Redesigning an antibody Fv against YajC

The target was preprotein translocase subunit YajC from Anaerococcus, possibly a single domain of it.

Target (residues written without a prefix): MLMKLEYIILIILLFGFYEKSLKDNKIHRKNREYVNDNLKVGSKITTFSGIIGEVTNIQGEVVTILSGEYDSATKLKIKKSEIENILS

Starting Fv (heavy chain H: and light chain L:, each numbered sequentially): VH: QVQLQQPGAELVRPGASVKLSCKASGYTFTKRFINWFKQRPDQGLEWIGRILPLDGEAHYNQKFKDKAILTVDRSSSTAYMQLSSLTSEDSAVYYCTRADYSLFSGYLSDYWGQGTSVTVSS VL: DVVMTQTPLSLPVSLGDQASISCRSSQTLVDNNGNTYLHWYLQKPGQSPKLLIYKVSNRASGVPDRFSGSGSGTDFTLKISRVEAEDLGVYFCSQALQLPKTFGGGTKLEIK

Predicted complex (target, then binder):
């Protein structure tokens, strides 16, 4: 029983895609754990959409940030899951 | 021009409360944090807390959480700090400051009031 | 809390001398984006503090170029190339990386 070359290539690509998917999920879970453990009032954060602000309040999964500069600064409510990075 | 007007001195008795004022002018009061600092001789500067006048939300140094209450009156552009249960340890100069707009400076204090000297004596 | 340690406590100088003030933090003041939250204030005799240097090395408006700041991570230095009489007072370093904001103990620059 001979396995065709195109099936071998397909299996390798599917395995590579599967491995990348597993790696990506692990990275997202570690990020959520880090944010949950370290987020506090005064934390400087970025969101996955590119918004930058400082946390002023945390109410469960709703986080209030102060974002913007000069007279355009405003408070935004975001989901904690939107936080990509804690800059400090 | 930016001004933060504070009364020069307050003389109070132990166990009493005092409410220190900080009247702001020359900028948009609601959109900048007002910080409060305590300075004693030989003790340096201590951050008490800050308040955002827009919504009155305040953040406190845990050391002062049971001592100080920060409030604002937006209509008069005035920030207040109430100090309670005064002791000799509360005798100090208290400054209010305006924060800058920059997250990347940590909203540093770019303008300081002249300070109010609080003396607690029996 | 981030502890800020200044040395020396007192720095006697002659006018025209170079002066150097050290500030050390108990943890890095650099965020994950490379911003450094170390500031310097000068409190002249009888006055409130005023911003002198922000973010390590940036002079505040009106501050002469004889003032310079340097450093990284946890170790920072303020230098005055030629001390003038108006430079006398107490210098504080400050961190604004984390709440509560904290200050060094101060360095008094005074005439010999």
């Amino acid at each position: 029983m001979l396995m065709k070359l195109e099936y071998i290539i397909l299996i390798i690509l599917l395995f590579g895609f599967y491995e990348k998917s597993l790696k990506d999920n692990k990275i997202h879970r570690k990020n959520r754990e880090y944010v949950n453990d370290n987020l506090k009032v005064g934390s400087k954060i970025t969101t996955f959409s590119g918004i930058i602000g400082e946390v002023t309040n945390i109410q469960g999964e709703v986080v209030t940030i102060l974002s913007g500069e000069y007279d355009s600064a405003t408070k935004l409510k975001i989901k904690k899951s939107e936080i990509e990075n804690i800059l400090s | 021009q930016v001004q933060l007007q504070q009364p020069g001195a307050e003389l109070v008795r132990p166990g009493a409360s005092v409410k220190l004022s900080c009247k702001a002018s020359g900028y948009t009061f609601t959109k900048r944090f007002i910080n409060w600092f305590k300075q004693r001789p030989d003790q340096g500067l201590e951050w008490i807390g800050r308040i955002l006048p827009l919504d009155g939300e305040a953040h406190y140094n845990q050391k002062f959480k049971d001592k100080a209450i920060l409030t604002v009156d937006r209509s008069s552009s005035t920030a207040y700090m109430q100090l309670s249960s005064l002791t000799s340890e509360d005798s100090a100069v208290y400054y209010c400051t305006r924060a800058d707009y920059s997250l990347f400076s940590g909203y540093l204090s770019d303008y300081w009031g002249q300070g109010t000297s609080v003396t607690v004596s029996s | 809390d981030v502890v800020m340690t200044q040395t020396p406590l007192s720095l006697p100088v002659s006018l025209g001398d170079q002066a150097s003030i050290s500030c050390r933090s108990s943890q890095t003041l650099v965020d994950n984006n490379g911003n450094t939250y170390l500031h310097w204030y000068l409190q002249k005799p009888g006055q409130s503090p005023k911003l002198l240097i922000y973010k390590v090395s940036n002079r505040a408006s009106g501050v002469p170029d004889r003032f310079s700041g340097s450093g990284s991570g946890t170790d920072f230095t303020l230098k005055i190339s030629r001390v003038e009489a108006e430079d006398l007072g107490v210098y504080f370093c400050s961190q604004a990386l984390q709440l509560p904001k904290t200050f060094g103990g101060g360095t008094k620059l005074e005439i010999k």

All structures and changes in binding described here were predicted, and none was measured.

Step 1. H:His59Ile/L:Asn32Ser changed one residue in each chain. H:His59, in CDR-H2, lay against Val41 and Thr56 and hydrogen-bonded to the Thr56 backbone. L:Asn32, in CDR-L1, rested on Leu87 and bonded to the backbones of Ile86 and Leu87. The pair was expected to weaken the complex, and the starting design was kept. The variant could not be placed reliably on the target. Isoleucine has no side-chain hydrogen-bonding group and serine has less reach than asparagine, so either may have cost a polar contact.

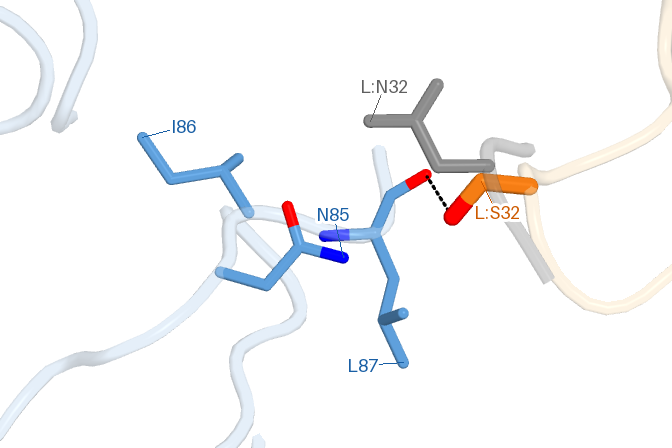
L:Asn32Ser beside target Asn85, Ile86 and Leu87, with the old side chain gray, the new one orange and the target's residues blue. In every panel, a dashed line is a polar contact in that particular model; some don't hold up in repeat predictions, and the text doesn't count them.

Step 2. H:Arg50Ile/H:Tyr107Trp altered two partners of Glu54, a strand residue of the target. H:Arg50 formed a salt bridge with it from CDR-H2, while H:Tyr107 in CDR-H3 leaned on both Glu54 and Leu66. The variant came out as a far looser predicted binder and was dropped. Its position on the target was uncertain, but isoleucine cannot pair with a carboxylate, and the larger tryptophan ring may have fitted poorly.

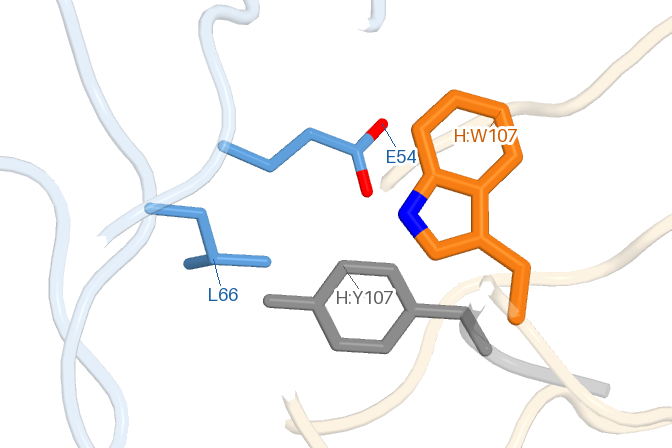
H:Tyr107Trp, laid onto the earlier design's pose, with target Glu54 and Leu66.

Step 3. H:Glu57Asp/L:Asp31His came next. H:Glu57, in CDR-H2, touched and hydrogen-bonded to Thr56 and formed a salt bridge with Lys75. L:Asp31, in CDR-L1, sat against Leu87 and Ser88 at the target's C-terminal end. Predicted binding was greatly diminished, and neither substitution was kept. No dependable binding geometry emerged. Aspartate retains the charge of glutamate but is one methylene shorter, perhaps too short to serve both partners, while histidine brought a bulkier, mostly neutral ring to the light-chain loop.

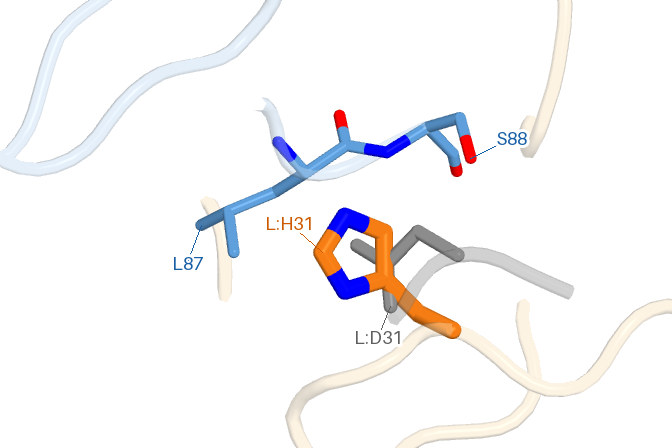
L:Asp31His next to target Leu87 and Ser88.

Step 4. H:His59Val/H:Tyr107Lys replaced the histidine that met Val41 and Thr56 and the tyrosine that covered Glu54 and Leu66. In the prediction this sharply reduced binding, so the starting design stayed. The complex was too uncertain to read contacts from. Lysine might in principle pair with Glu54, but it offers Leu66 no flat ring, and valine, like isoleucine, cannot reproduce the histidine's hydrogen bond.

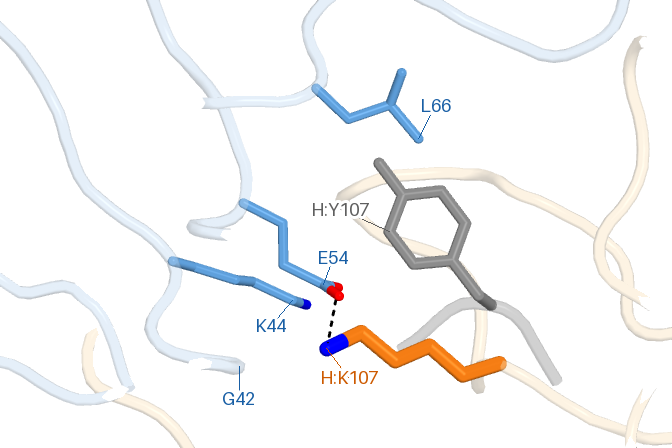
H:Tyr107Lys among target Gly42, Lys44, Glu54 and Leu66.

Step 5. H:Gly106Asp/L:Asp31His combined a change at a CDR-H3 glycine that only grazed Lys44 with another replacement of the aspartate beside Leu87 and Ser88. Binding was judged likely to be much poorer, and the pair was discarded. Again there was no trustworthy placement. An acid near Lys44 looks reasonable, but the loop may need the small size or backbone freedom of glycine. L:Asp31His, shared with step 3, was equally suspect, though it was never tested alone.

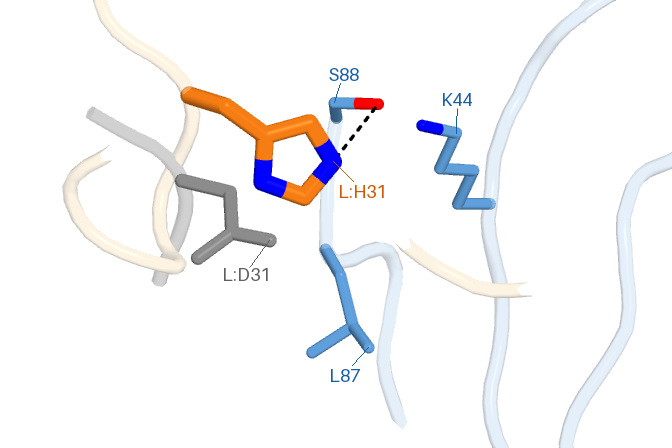
L:Asp31His with target Lys44, Leu87 and Ser88.

Step 6. H:Arg50Ser/L:Asn32Lys exchanged the arginine paired with Glu54 and the asparagine bonded to the backbone of Ile86 and Leu87. Computed binding declined steeply, leaving the starting design in place. The Fv found no well-defined seat on the target. Serine, like isoleucine before it, could not supply the salt bridge, and a long, charged lysine may have been awkward so close to the target's main chain.

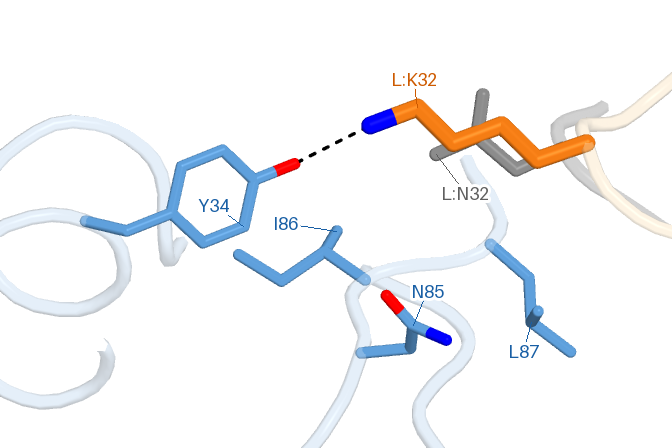
L:Asn32Lys near target Tyr34, Asn85, Ile86 and Leu87.

Step 7. H:Leu52Gln/L:Asn32Gly changed a CDR-H2 leucine that lay against Lys75, together with the same asparagine beside Ile86 and Leu87. The pair was expected to strengthen the complex greatly, and it became the best design so far. H:Gln52 stayed against Lys75 and added a hydrogen bond, as an amide can with a lysine amine. L:Gly32 gave up the Ile86 bond and the packing on Leu87 but kept the main-chain bond to Leu87, which needs no side chain. Elsewhere, H:Arg32 gained a salt bridge with Asp71, H:Asp100 reached Tyr70, and H:Tyr101 gained Leu66 while leaving Glu69. H:Lys31 lost its bond to the Ala73 backbone, and H:Asp55 stopped packing against Lys75 but kept its salt bridge. The gain may have come from either substitution or from this wider resettling.

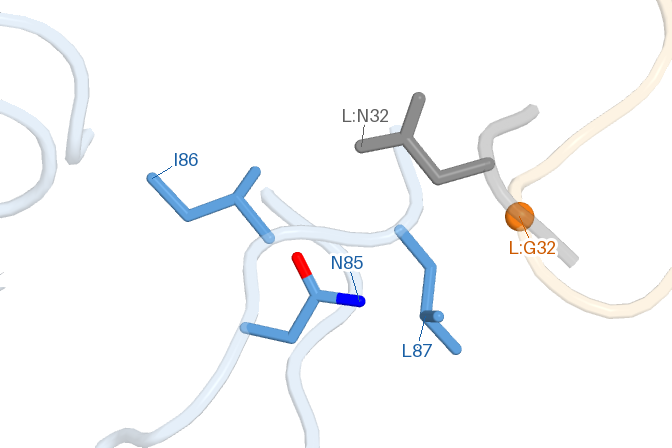
L:Asn32Gly alongside target Asn85, Ile86 and Leu87.

Step 8. H:Tyr107Asp/L:Leu97Asp put acids in place of the tyrosine on Glu54 and Leu66 and of a CDR-L3 leucine, which touched Ser88 and bonded to it through its own backbone. The variant was predicted to bind far more loosely than the best design so far and was set aside. H:Asp107 made no lasting contact, and L:Asp97 only brushed Lys44 and Ser88. H:Tyr101 traded Tyr70 for Glu54, H:Leu103 left Lys44, and H:Glu57 lost a hydrogen bond to Asn57. New contacts from H:Phe104 to Glu69 and L:Gln98 to Lys40 evidently did not compensate. A short acid probably suited neither the like charge of Glu54 nor the nonpolar Leu66.

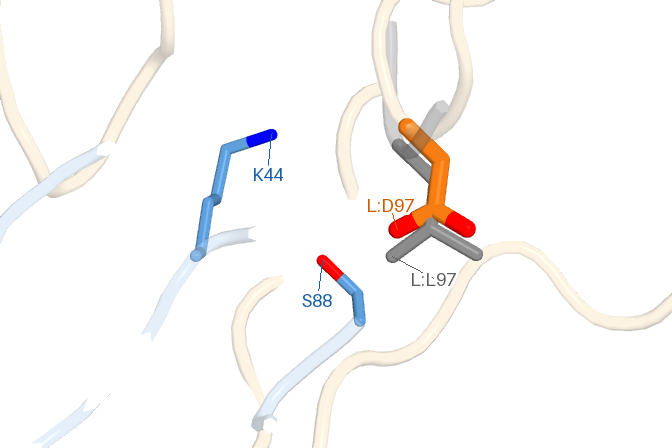
L:Leu97Asp with target Lys44 and Ser88.

Step 9. H:Tyr101Leu/H:Tyr107Asp replaced two CDR-H3 tyrosines. H:Tyr101 lay against Leu66, Tyr70 and Ala73, with a main-chain bond to Tyr70, and H:Tyr107 covered Glu54 and Leu66. The modelled binding was heavily diminished, and the step 7 design stood. H:Leu101 held Leu66 and Ala73 but lost both interactions with Tyr70, while H:Asp107 again had no stable partner. The contact of H:Leu103 with Lys44 and the bond from L:Leu97 to Ser88 also went. Leucine apparently supplied the hydrophobic character of the tyrosine without its full reach.

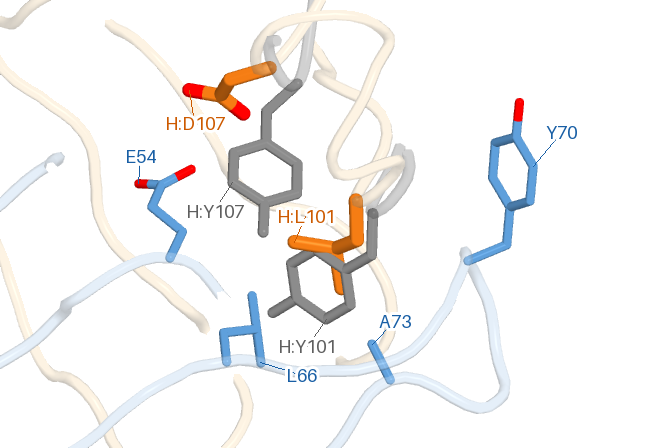
H:Tyr101Leu/H:Tyr107Asp with target Glu54, Leu66, Tyr70 and Ala73.

Step 10. H:Arg50Lys/L:Leu99Ile made two conservative exchanges, at the arginine paired with Glu54 and at a CDR-L3 leucine resting on Gly42. Together they cut predicted binding severely and were not retained. The model could not settle on a bound arrangement. Lysine keeps the charge but lacks the reach and forked hydrogen bonding of arginine, and isoleucine branches nearer the backbone, which may matter against the flat surface at a glycine.

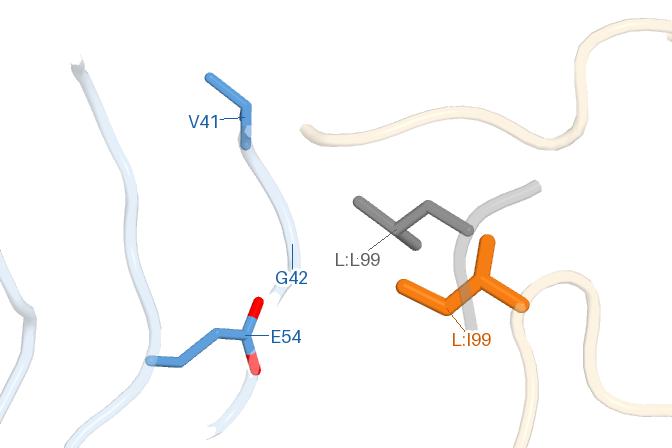
L:Leu99Ile by target Val41, Gly42 and Glu54.

Step 11. H:Arg32Tyr/L:Asp31Val changed the CDR-H1 arginine now bridged to Asp71 and the CDR-L1 aspartate touching Leu87. Binding was likely to be far poorer by the prediction, so the best design so far was unchanged. H:Tyr32 had no consistent contact. L:Val31 still touched Leu87, but neighbouring L:Gly32 lost its main-chain bond there. H:Phe104 moved from Ile52 to Glu69, and H:Glu57 lost its bond to Asn57. The missing salt bridge and a disturbed CDR-L1 were both plausible causes.

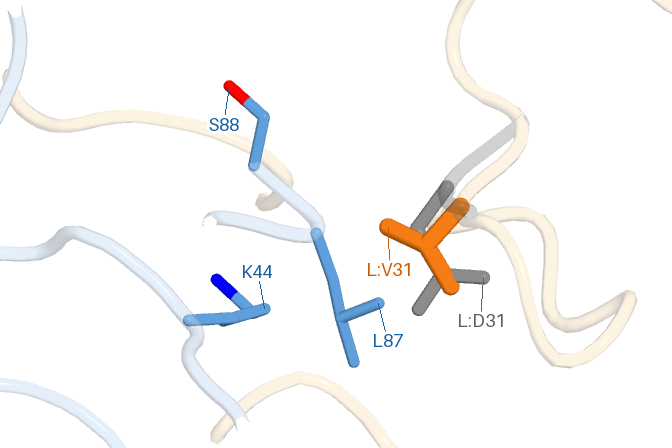
L:Asp31Val near target Lys44, Leu87 and Ser88.

Step 12. H:Asp55Gln/H:His59Ser altered two CDR-H2 residues, the aspartate paired with Lys75 and the histidine on Val41 and Thr56. Predicted binding fell a long way, and the variant was abandoned. No convincing complex was obtained. Neutral glutamine cannot form the salt bridge, and serine, though polar, is probably too small to do the histidine's work.

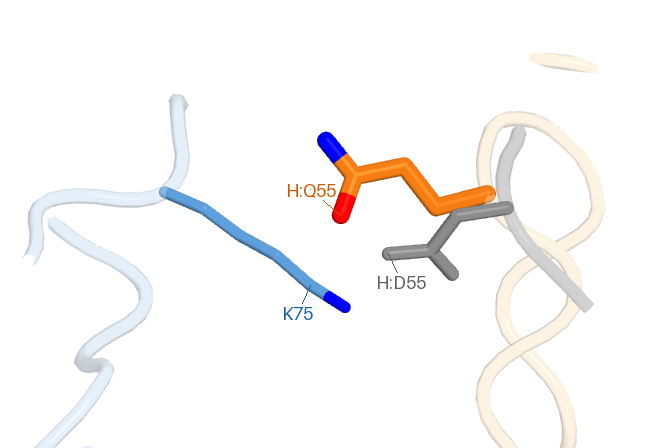
H:Asp55Gln, laid onto the earlier design's pose, with target Lys75.

Step 13. H:Phe33Arg/L:Leu99Val replaced the CDR-H1 phenylalanine lying on Leu66 and the leucine over Gly42. The pair was expected to weaken the complex substantially and was not carried forward. The binding geometry remained unresolved. Arginine would put a charge against a hydrophobic residue, with Lys75 nearby, while valine is shorter than leucine and branches early, like the isoleucine of step 10.

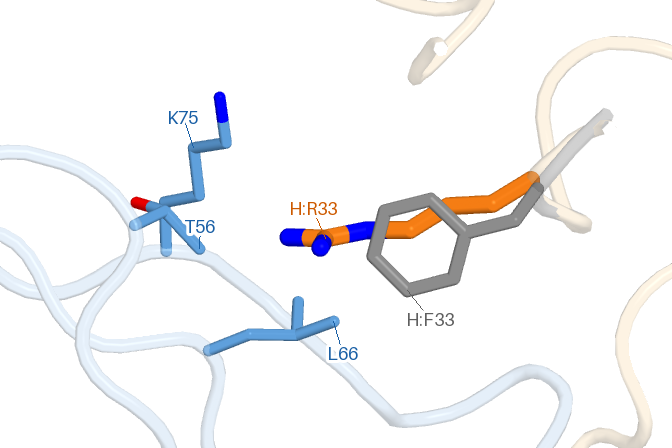
H:Phe33Arg, laid onto the earlier design's pose, with target Thr56, Leu66 and Lys75.

Step 14. H:Tyr107Asp/L:Leu97Val returned to the tyrosine on Glu54 and Leu66 and the leucine at Ser88. The variant was a looser predicted binder than the best design so far and was left behind. H:Asp107 once more held no contact, while L:Val97 kept the backbone bond to Ser88 without the packing. H:Tyr101 left Tyr70 for Glu54 and a bond to the Leu66 backbone, and H:Phe104 reached Glu69. H:Leu103 lost Glu54, and H:Glu57 its bond to Asn57. The setback was milder than in step 8, which differed only in having L:Asp97, so valine seemed the better tolerated of the two, perhaps because the Ser88 bond survived.

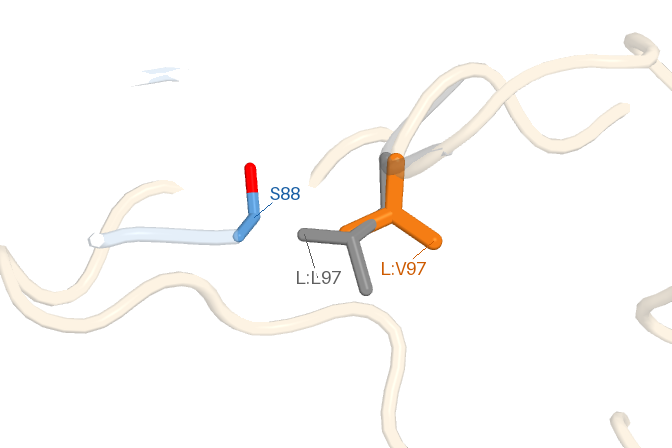
L:Leu97Val beside target Ser88.

Step 15. H:Leu54Glu/H:Ala99Ser changed a residue in CDR-H2 and one at the base of CDR-H3, neither in regular contact with the target. The model expected improved binding, and both substitutions were carried forward. Neither new side chain engaged the target, and the only contact change was the loss of a hydrogen bond from H:Ser102 to Glu69. The contacts therefore did not explain the gain, although an indirect effect on loop shape or charge was possible.

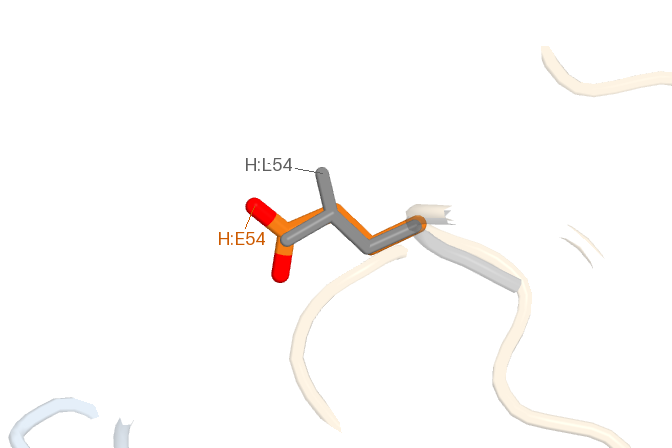
H:Leu54Glu, with no target residue close enough to be drawn.

The best design overall was that of step 15, carrying H:Leu52Gln/H:Leu54Glu/H:Ala99Ser/L:Asn32Gly. It was predicted to bind far better than the starting Fv, with moderate confidence in the modelled interface.

Final Fv: VH: QVQLQQPGAELVRPGASVKLSCKASGYTFTKRFINWFKQRPDQGLEWIGRIQPEDGEAHYNQKFKDKAILTVDRSSSTAYMQLSSLTSEDSAVYYCTRSDYSLFSGYLSDYWGQGTSVTVSS VL: DVVMTQTPLSLPVSLGDQASISCRSSQTLVDGNGNTYLHWYLQKPGQSPKLLIYKVSNRASGVPDRFSGSGSGTDFTLKISRVEAEDLGVYFCSQALQLPKTFGGGTKLEIK

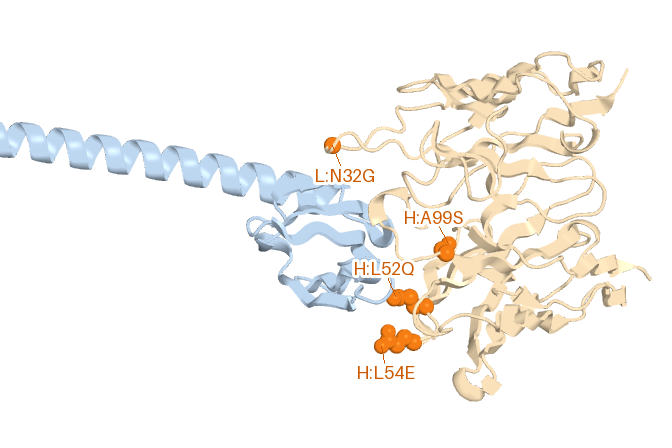
The whole final complex, with the target pale blue, the binder pale orange and the side chains that differ from the start as orange spheres.

Since every step changed two residues, the preferences at single positions remain inferences. The predictions favored complementary charges at three target residues: H:Arg50 for Glu54, H:Arg32 for Asp71, and H:Asp55 and H:Glu57 for Lys75, with the amide of H:Gln52 alongside. They favored aromatic rings around Leu66, from H:Phe33, H:Tyr101 and H:Tyr107, and a histidine at H:59 that could both cover Val41 and bond to the Thr56 backbone. H:Leu103 and H:Phe104, never varied, supplied nonpolar contact at Ile52.

In the light chain, the favored design had L:Asp31 and a compact L:Gly32 at Leu87, with leucines at L:97 and L:99 against Ser88 and Gly42. Its hydrogen bonds to Lys44, Leu87 and Ser88 came from the main chain, so loop shape probably matters as much as side-chain chemistry there. The predictions argued against removing or shortening the salt-bridging side chains, putting charges in place of the rings on Leu66, and assuming that a conservative exchange is harmless.